# Mutating an antibody Fv against an alkyl sulfatase dimerisation domain

An arginine on one of the target's helices is the landmark of this site, with a lysine one turn away and a patch of aliphatic side chains nearby. The target is a bacterial alkyl sulfatase dimerisation domain-containing protein, and the binder is an antibody Fv. All structures and outcomes here are computed, and none is measured.

Target: MATELANLSGGAENLMIRALELIESGDIRMACHLADFAGWAAPEDPQIHANRATIYERRRKSELSLMSKGIFKGAARESQAIADKK

Starting binder: VH: EVQLQQSGPGLVKPSQTLSLTCAISGDSITSRTSDWNWIRQSPSRGLEWLGRTDYDGDWINDYAVSVKSRITINPDTSKNQFSLQLNSVTPEDTAVYYCAREKLIFSSGLLSYTLDVWGQGTMVTVSS VL: QAVVTQPASVSGSPGQSITISCTGTSSDVRLFLQLSWYQQHPGKAPKLIIYEASKRPSGISYRFSGSKSGNTASLTISGLQAEDEANYYCSSTVNTVSFGGGTKVTVL

Here is the predicted structure of the unmutated complex.
């Protein structure tokens, strides 16, 4: 799965385009799944991980459960640490 | 074309509540990729973000720490407007107040928020 | 506290190029990926002129360009004209919104 996505360097960007469409339509959960696939396809790409962090921070804002907020904040921080490595 | 039109009084007495309204045309206040912001500007403090409201199935507010105890931002979906209330004002709150749209966009591989549309500004003076 | 720092003023003669720096005080790389520049003439609202560090919205002159390197973003105005005399702000929208202190550009 991840290797096939890595072979399509444009695939991670297409996943992000679709994730934005899902955010617009109110499906933040599916947008996070696509961001995960993009991050797996581009494990060291600072922009891809900056994008994933952005999506998960938005999901954290809308979540009512403190445990779920912690999970999404953790996912955003993981990607932000990768993005910050440069 | 998206436009933001501000309204509200320009003079407020100390200890009262500052209240401003921003009317949106060309976009919906419930757009899930648009966040609605209040920003103010004074000679002593420069441009200062006050807070935002955004919709994602429910309304989410974020306020700057400096004003968090006194500020409320209220959306009004029926009028496609959002308002600012700042309680217990002092002369330090004298500023030009702006509303602004923060848009989530994807361009050249990056998701980013951008303050792309601003209201015309409202000068608010807090004075006896 | 400011997340980004700008010089207070920059001046240049008509036809010259000038550059305004915006230096980050945080290690968050998104500050530089998502950095915006605003132009503000007296009595007017700020106007977005650069977003995502280097991109121009529709209607913004090609004389305005943005770049980034390390902890510093730059706005360059080429072919300086009288109407470029204004205040310029860099801004980050990462989590909250922060603005630099602004740079007054004077056209000599």

Numbering runs sequentially along each chain, without an antibody numbering scheme. Binder residues are marked heavy or light, and unmarked residues belong to the target. Each variant is compared with the baseline, the best design so far.

## Heavy D35R/R52K

Heavy D35R/R52K is predicted to strengthen binding. In CDR-H1, heavy Asp35 forms salt bridges with target Arg58 and Lys61; arginine gives these up and puts a like charge near Lys61. Heavy Lys52 in CDR-H2 stays close to Lys61, as its predecessor does. These contacts do not explain the gain, though elsewhere heavy Asp56 picks up a salt bridge with target Arg58 and CDR-H3 reaches Gln47. Both mutations enter the baseline.

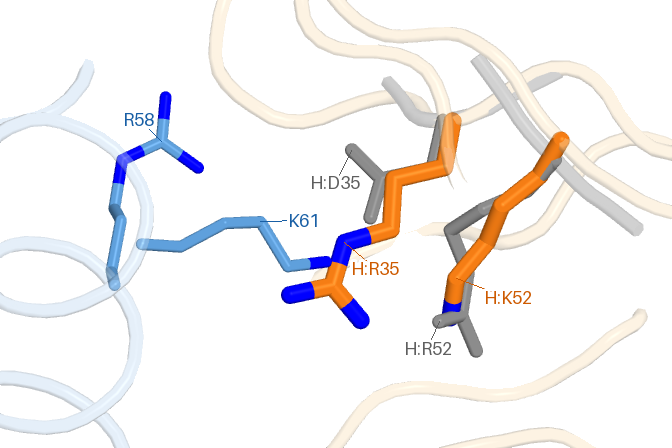
Heavy D35R/R52K beside target Arg58 and Lys61, with old side chains gray, new ones orange and target residues blue. In every panel, a dashed line is a polar contact in that particular model; the text follows the consensus of the predictions, so the two can differ.

## Heavy T33L/D54L

Built into the baseline, heavy T33L/D54L tightens predicted binding. Heavy Thr33 touches only Glu24, whereas leucine also reaches Leu20 and Ile23. Heavy Asp54 merely grazes Lys61, while its replacement lies against target Arg58. Added nonpolar contact is a plausible reason, although the two contributions cannot be separated. Both are kept.

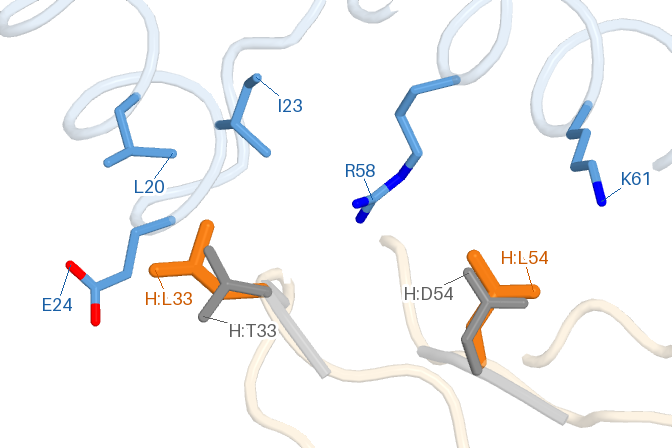
Heavy T33L/D54L with target Leu20, Ile23, Glu24, Arg58 and Lys61.

## Heavy D58R/F106L and light R30Y

The computed verdict on heavy D58R/F106L with light R30Y is strongly detrimental. In the baseline, heavy Asp58 pairs with Lys69, heavy Phe106 in CDR-H3 covers Glu13, Met16 and Ile17, and light Arg30 in CDR-L1 has no stable partner. The variant yields no reliable pose, so contacts cannot assign blame. The baseline stands.

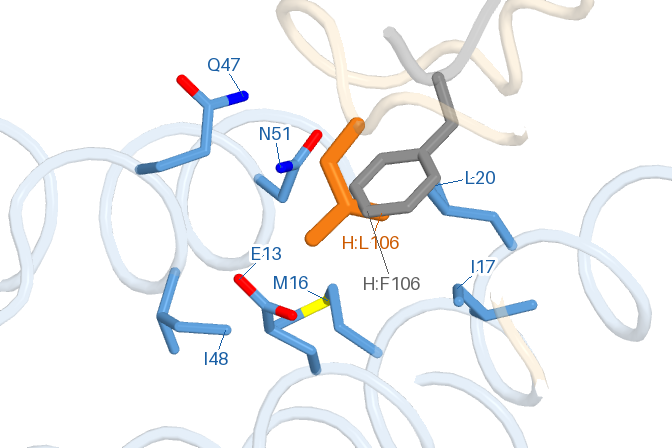
Heavy F106L with target Glu13, Met16, Ile17, Leu20, Gln47, Ile48 and Asn51.

## Heavy R35D/F106L and light R30Y

When heavy R35D/F106L and light R30Y are modeled, the complex is stabilized. Light Tyr30 settles against Ala50, Ala53, Gln80 and Ala83, with hydrogen bonds to Thr54 and, through its backbone, Asp84. Small alanines probably leave room for the ring.

Heavy Leu106 keeps Met16 and Ile17 but loses Glu13. Restoring heavy Asp35 removes both a salt bridge with Glu57 and the like charge near Lys61. All three mutations carry forward, with the credit shared.

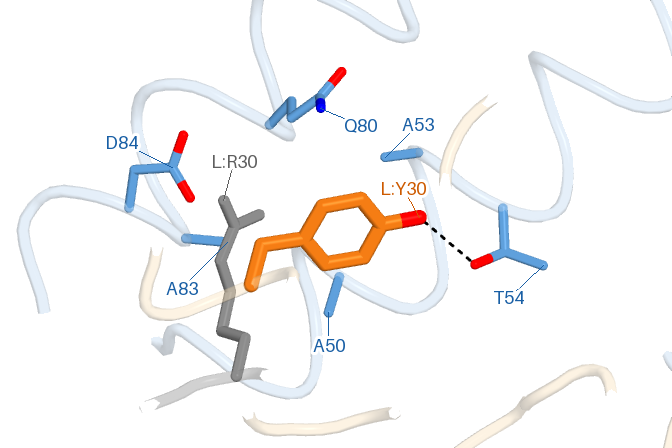
Light R30Y with target Ala50, Ala53, Thr54, Gln80, Ala83 and Asp84.

## Heavy S31N and light K55N

Heavy S31N with light K55N leaves predicted binding essentially unchanged. Neither original residue holds a steady contact. Heavy Asn31 only brushes Glu24, and light Asn55 in CDR-L2 still has no partner. Neither is kept.

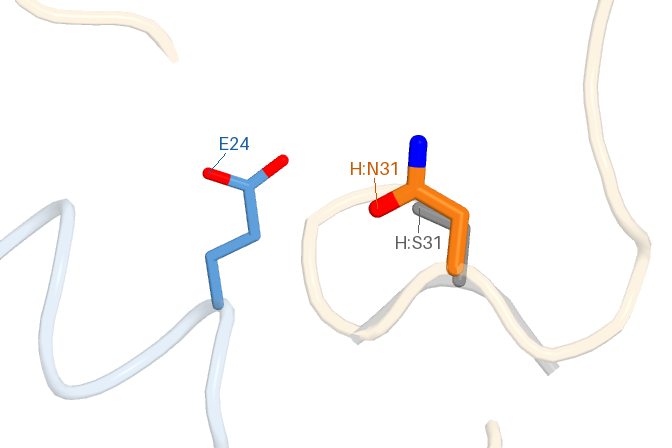
Heavy S31N beside target Glu24.

## Heavy D58R and light F32M

Added to the baseline, heavy D58R with light F32M tightens modeled binding. Heavy Asp58 has no steady contact by now, but arginine hydrogen-bonds to the backbone of Lys61, Ser62 and Glu63 and rests against Leu64. Its guanidinium suits the carbonyls exposed where a helix ends. Light position 32 makes no steady contact either way, so the arginine is the likelier contributor. Both are kept.

Heavy D58R also belongs to the earlier variant that lacks a reliable pose. That one carries heavy Arg35, so excess positive charge near Lys61 may be the difference.

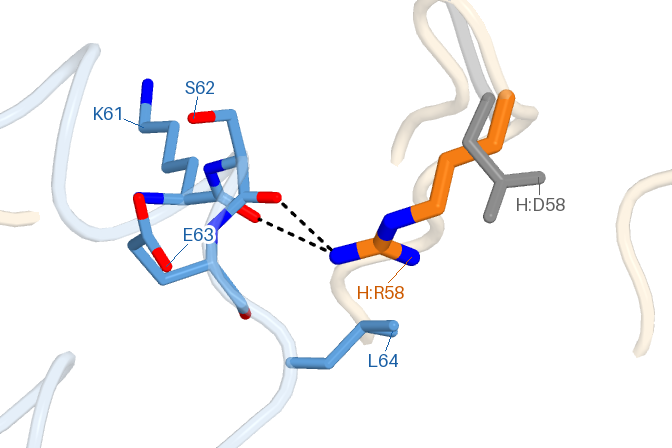
Heavy D58R with target Lys61, Ser62, Glu63 and Leu64.

## Heavy L111G/Y113R

Heavy L111G/Y113R is computed to be strongly detrimental. In CDR-H3, heavy Leu111 sits among Leu20, Asn51 and Ile55, and heavy Tyr113 leans on Thr54. No dependable pose emerges for the variant. Stripping a nonpolar side chain while adding charge may be responsible. The baseline stays.

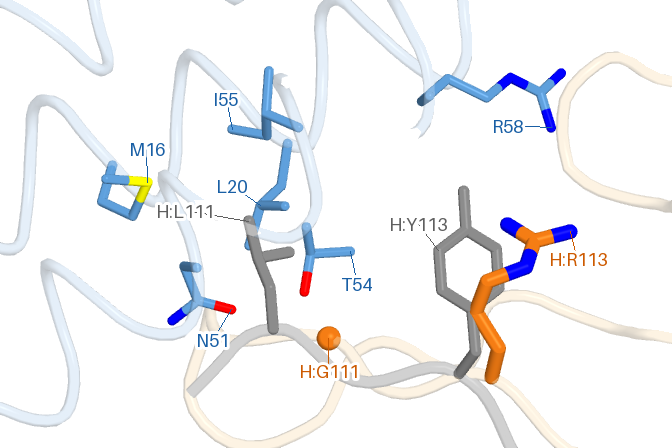
Heavy L111G/Y113R with target Met16, Leu20, Asn51, Thr54, Ile55 and Arg58.

## Heavy R32G and light Y30G

With heavy R32G and light Y30G, the modeled complex is greatly destabilized. Heavy Arg32 lies along Ile23, Glu24, Ser25 and Gly26, where glycine offers only backbone hydrogen bonds, to Glu24 and target Arg58. Light Gly30 scarcely reaches Gln80 and Asp84. Losing packing at both patches probably explains the drop, and the variant is discarded.

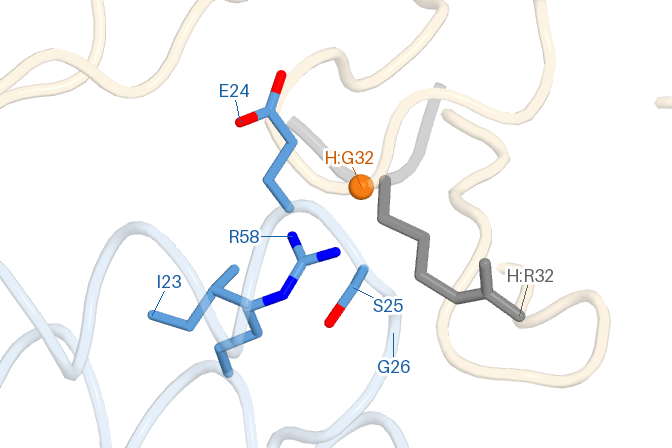
Heavy R32G with target Ile23, Glu24, Ser25, Gly26 and Arg58.

## Heavy G109K/Y113T

Heavy G109K/Y113T is predicted to weaken binding sharply. Heavy Gly109 hydrogen-bonds through its backbone to Gln47 and Asn51. Lysine keeps the Asn51 bond and gains a salt bridge with Glu13, but both it and heavy Ser108 lose their backbone bonds to Gln47. Heavy Thr113 no longer contacts Thr54. The new ion pair seems a poor trade for a close-fitting loop, and neither mutation is kept.

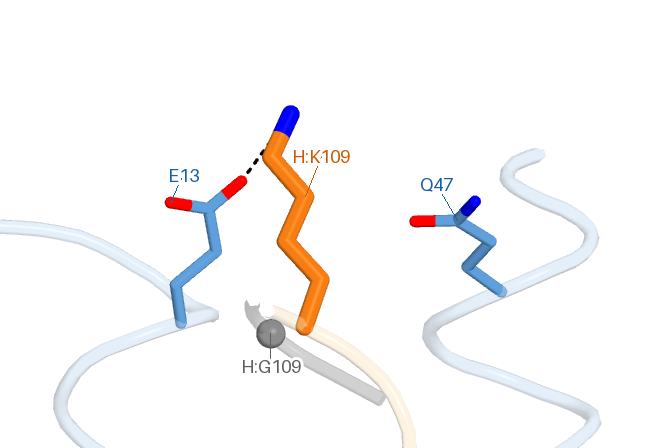
Heavy G109K with target Glu13 and Gln47.

## Heavy L33V/R58S

In the baseline background, heavy L33V/R58S loosens predicted binding. The shorter heavy Val33 retains Glu24 but loses Leu20 and Ile23. Heavy Ser58 makes none of the arginine's contacts from Lys61 to Leu64. Reach appears to matter at one or both positions, and the baseline holds.

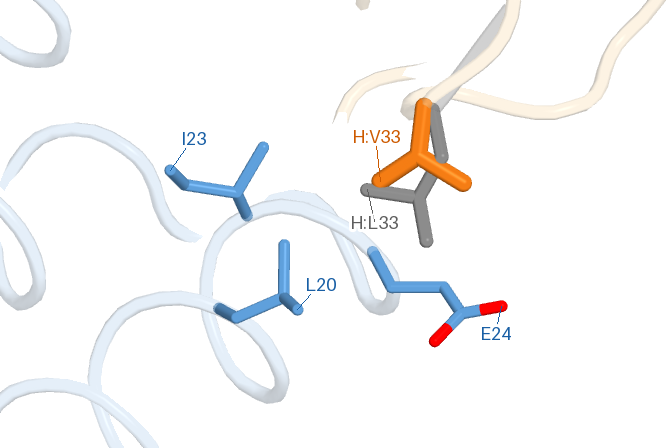
Heavy L33V with target Leu20, Ile23 and Glu24.

## Heavy L33N/R58Y and light Y30W

The prediction for heavy L33N/R58Y with light Y30W is strongly detrimental. Heavy Asn33 trades nonpolar packing for a hydrogen bond to target Arg58. Heavy Tyr58 keeps only the bond to the Ser62 backbone, and light Trp30 moves from the Ala50 patch to Ala76, Arg77 and Gln80. The whole pose shifts, which obscures individual effects. Nothing carries forward.

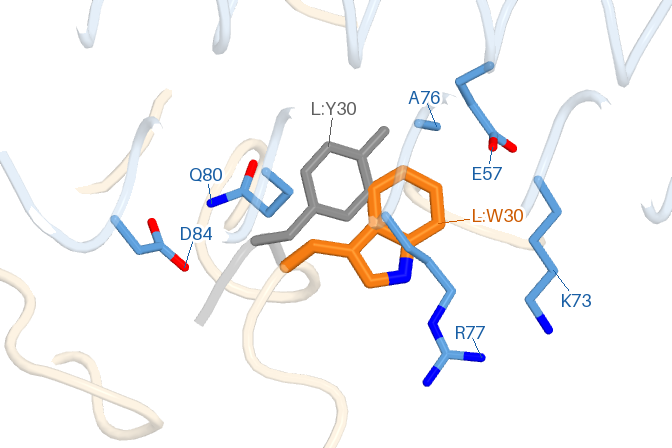
Light Y30W with target Glu57, Lys73, Ala76, Arg77, Gln80 and Asp84, the old binder laid onto the new pose.

## Heavy L111F and light Y30G

When heavy L111F and light Y30G are modeled, the complex is largely unaffected. Heavy Phe111 keeps the leucine's contacts and adds Met16, Ala19 and Thr54. Light Gly30 retains only the backbone bond to Asp84. The larger ring may offset the missing tyrosine, or the tyrosine may matter less than its contacts suggest. The baseline is unchanged.

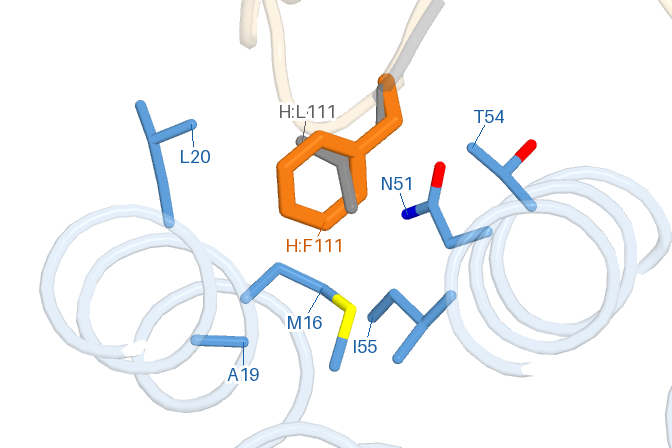
Heavy L111F with target Met16, Ala19, Leu20, Asn51, Thr54 and Ile55.

## Heavy R32Y/S108K

Heavy R32Y/S108K weakens computed binding. Heavy Tyr32 still covers Glu24 through Gly26 but loses Ile23 and the backbone bond to target Arg58. Heavy Lys108 simply repeats the serine's backbone bond to Gln47. The contacts point to heavy position 32 as the likelier cause. Both mutations are dropped.

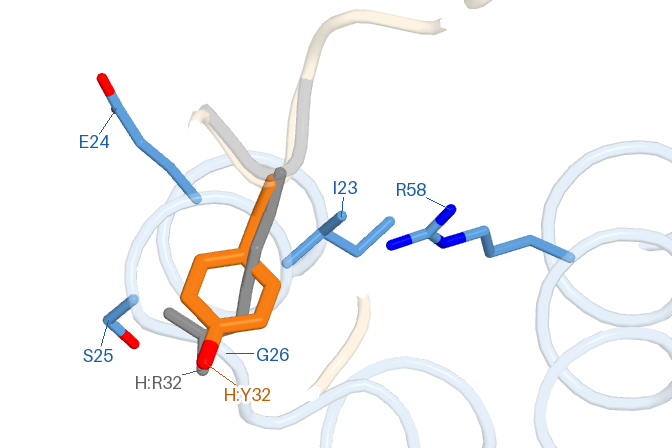
Heavy R32Y with target Ile23, Glu24, Ser25, Gly26 and Arg58.

## Heavy R58Y/L106Y and light D28H

Placed in the baseline, heavy R58Y/L106Y with light D28H loosens modeled binding. Heavy Tyr58 keeps Ser62 and Leu64 but not the bonds to Lys61 and Glu63. Heavy Tyr106 adds Glu13 to its contacts, while heavy Leu111 loses Leu20. Light position 28 only skims Asp84 before and after. The lost contacts may outweigh the gains, and the variant is set aside.

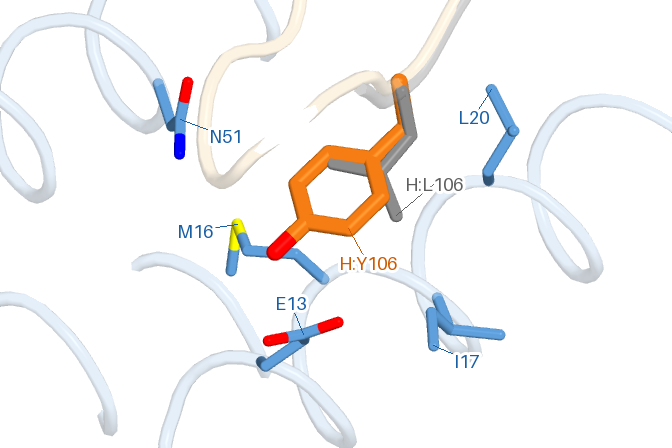
Heavy L106Y with target Glu13, Met16, Ile17, Leu20 and Asn51.

## Heavy L33R/L110Q

Heavy L33R/L110Q is predicted to be detrimental. Heavy Arg33 reaches Leu20 and Glu24 but misses Ile23, which heavy Leu104 also loses. Heavy Gln110 rests on Gln47 as the leucine does. A charged group probably suits the Ile23 patch poorly. The baseline remains.

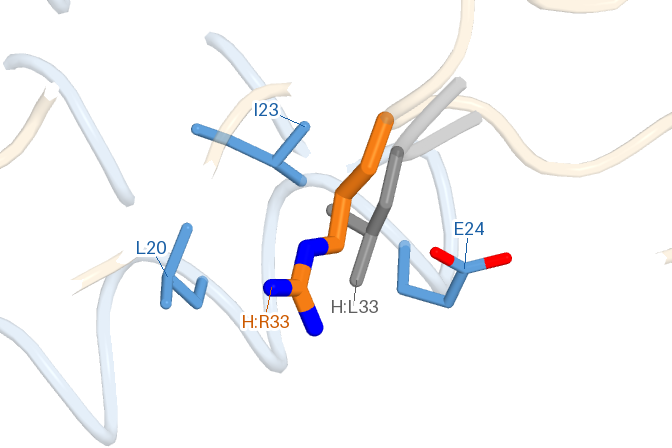
Heavy L33R with target Leu20, Ile23 and Glu24.

## Heavy K52E/D56E

With heavy K52E/D56E, the modeled complex is about as stable as before. Heavy Glu52 turns the like-charge approach to Lys61 into a salt bridge. Heavy Glu56 keeps the salt bridge with target Arg58 and shifts its packing to Ile28 and Ser62. Heavy Leu33 loses Leu20, which may cancel any benefit. Neither mutation is kept.

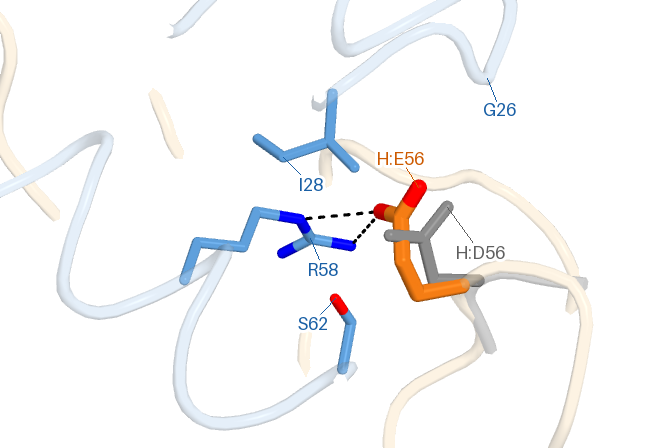
Heavy D56E with target Gly26, Ile28, Arg58 and Ser62.

## The overall best design

The best design carries heavy T33L/R52K/D54L/D58R/F106L and light R30Y/F32M, with heavy Asp35 restored. It is predicted to bind far better than the start, with a confidently modeled interface.

Final binder: VH: EVQLQQSGPGLVKPSQTLSLTCAISGDSITSRLSDWNWIRQSPSRGLEWLGKTLYDGRWINDYAVSVKSRITINPDTSKNQFSLQLNSVTPEDTAVYYCAREKLILSSGLLSYTLDVWGQGTMVTVSS VL: QAVVTQPASVSGSPGQSITISCTGTSSDVYLMLQLSWYQQHPGKAPKLIIYEASKRPSGISYRFSGSKSGNTASLTISGLQAEDEANYYCSSTVNTVSFGGGTKVTVL

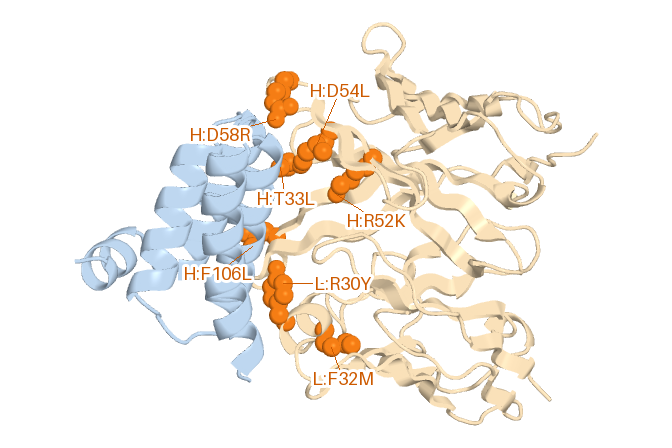
The final complex, with the target pale blue, the binder pale orange and side chains that differ from the start as orange spheres.

## What this target wants

The predictions favor nonpolar cover over Met16, Ile17, Leu20, Ile23 and Ile55, supplied by leucines at heavy 33, 104, 106 and 111. Phenylalanine also appears to fit at heavy 111. They favor heavy Arg32 along Ile23 to Gly26, and heavy Arg58 donating hydrogen bonds to the backbone from Lys61 to Glu63. Heavy Gly109 and Tyr113 accompany a close CDR-H3 fit against Gln47, Asn51 and Thr54. Light Tyr30 suits the alanine-rich patch, though its separate value is uncertain.

Heavy Asp35 and Asp56 complement target Lys61 and Arg58, but an added salt bridge does not reliably improve the prediction. The combinations to avoid shorten or polarize heavy Leu33, replace either of those heavy arginines, or disturb the CDR-H3 fit with glycine at heavy 111, lysine at heavy 109 or loss of heavy Tyr113. Because every variant combines mutations, these preferences remain inferences.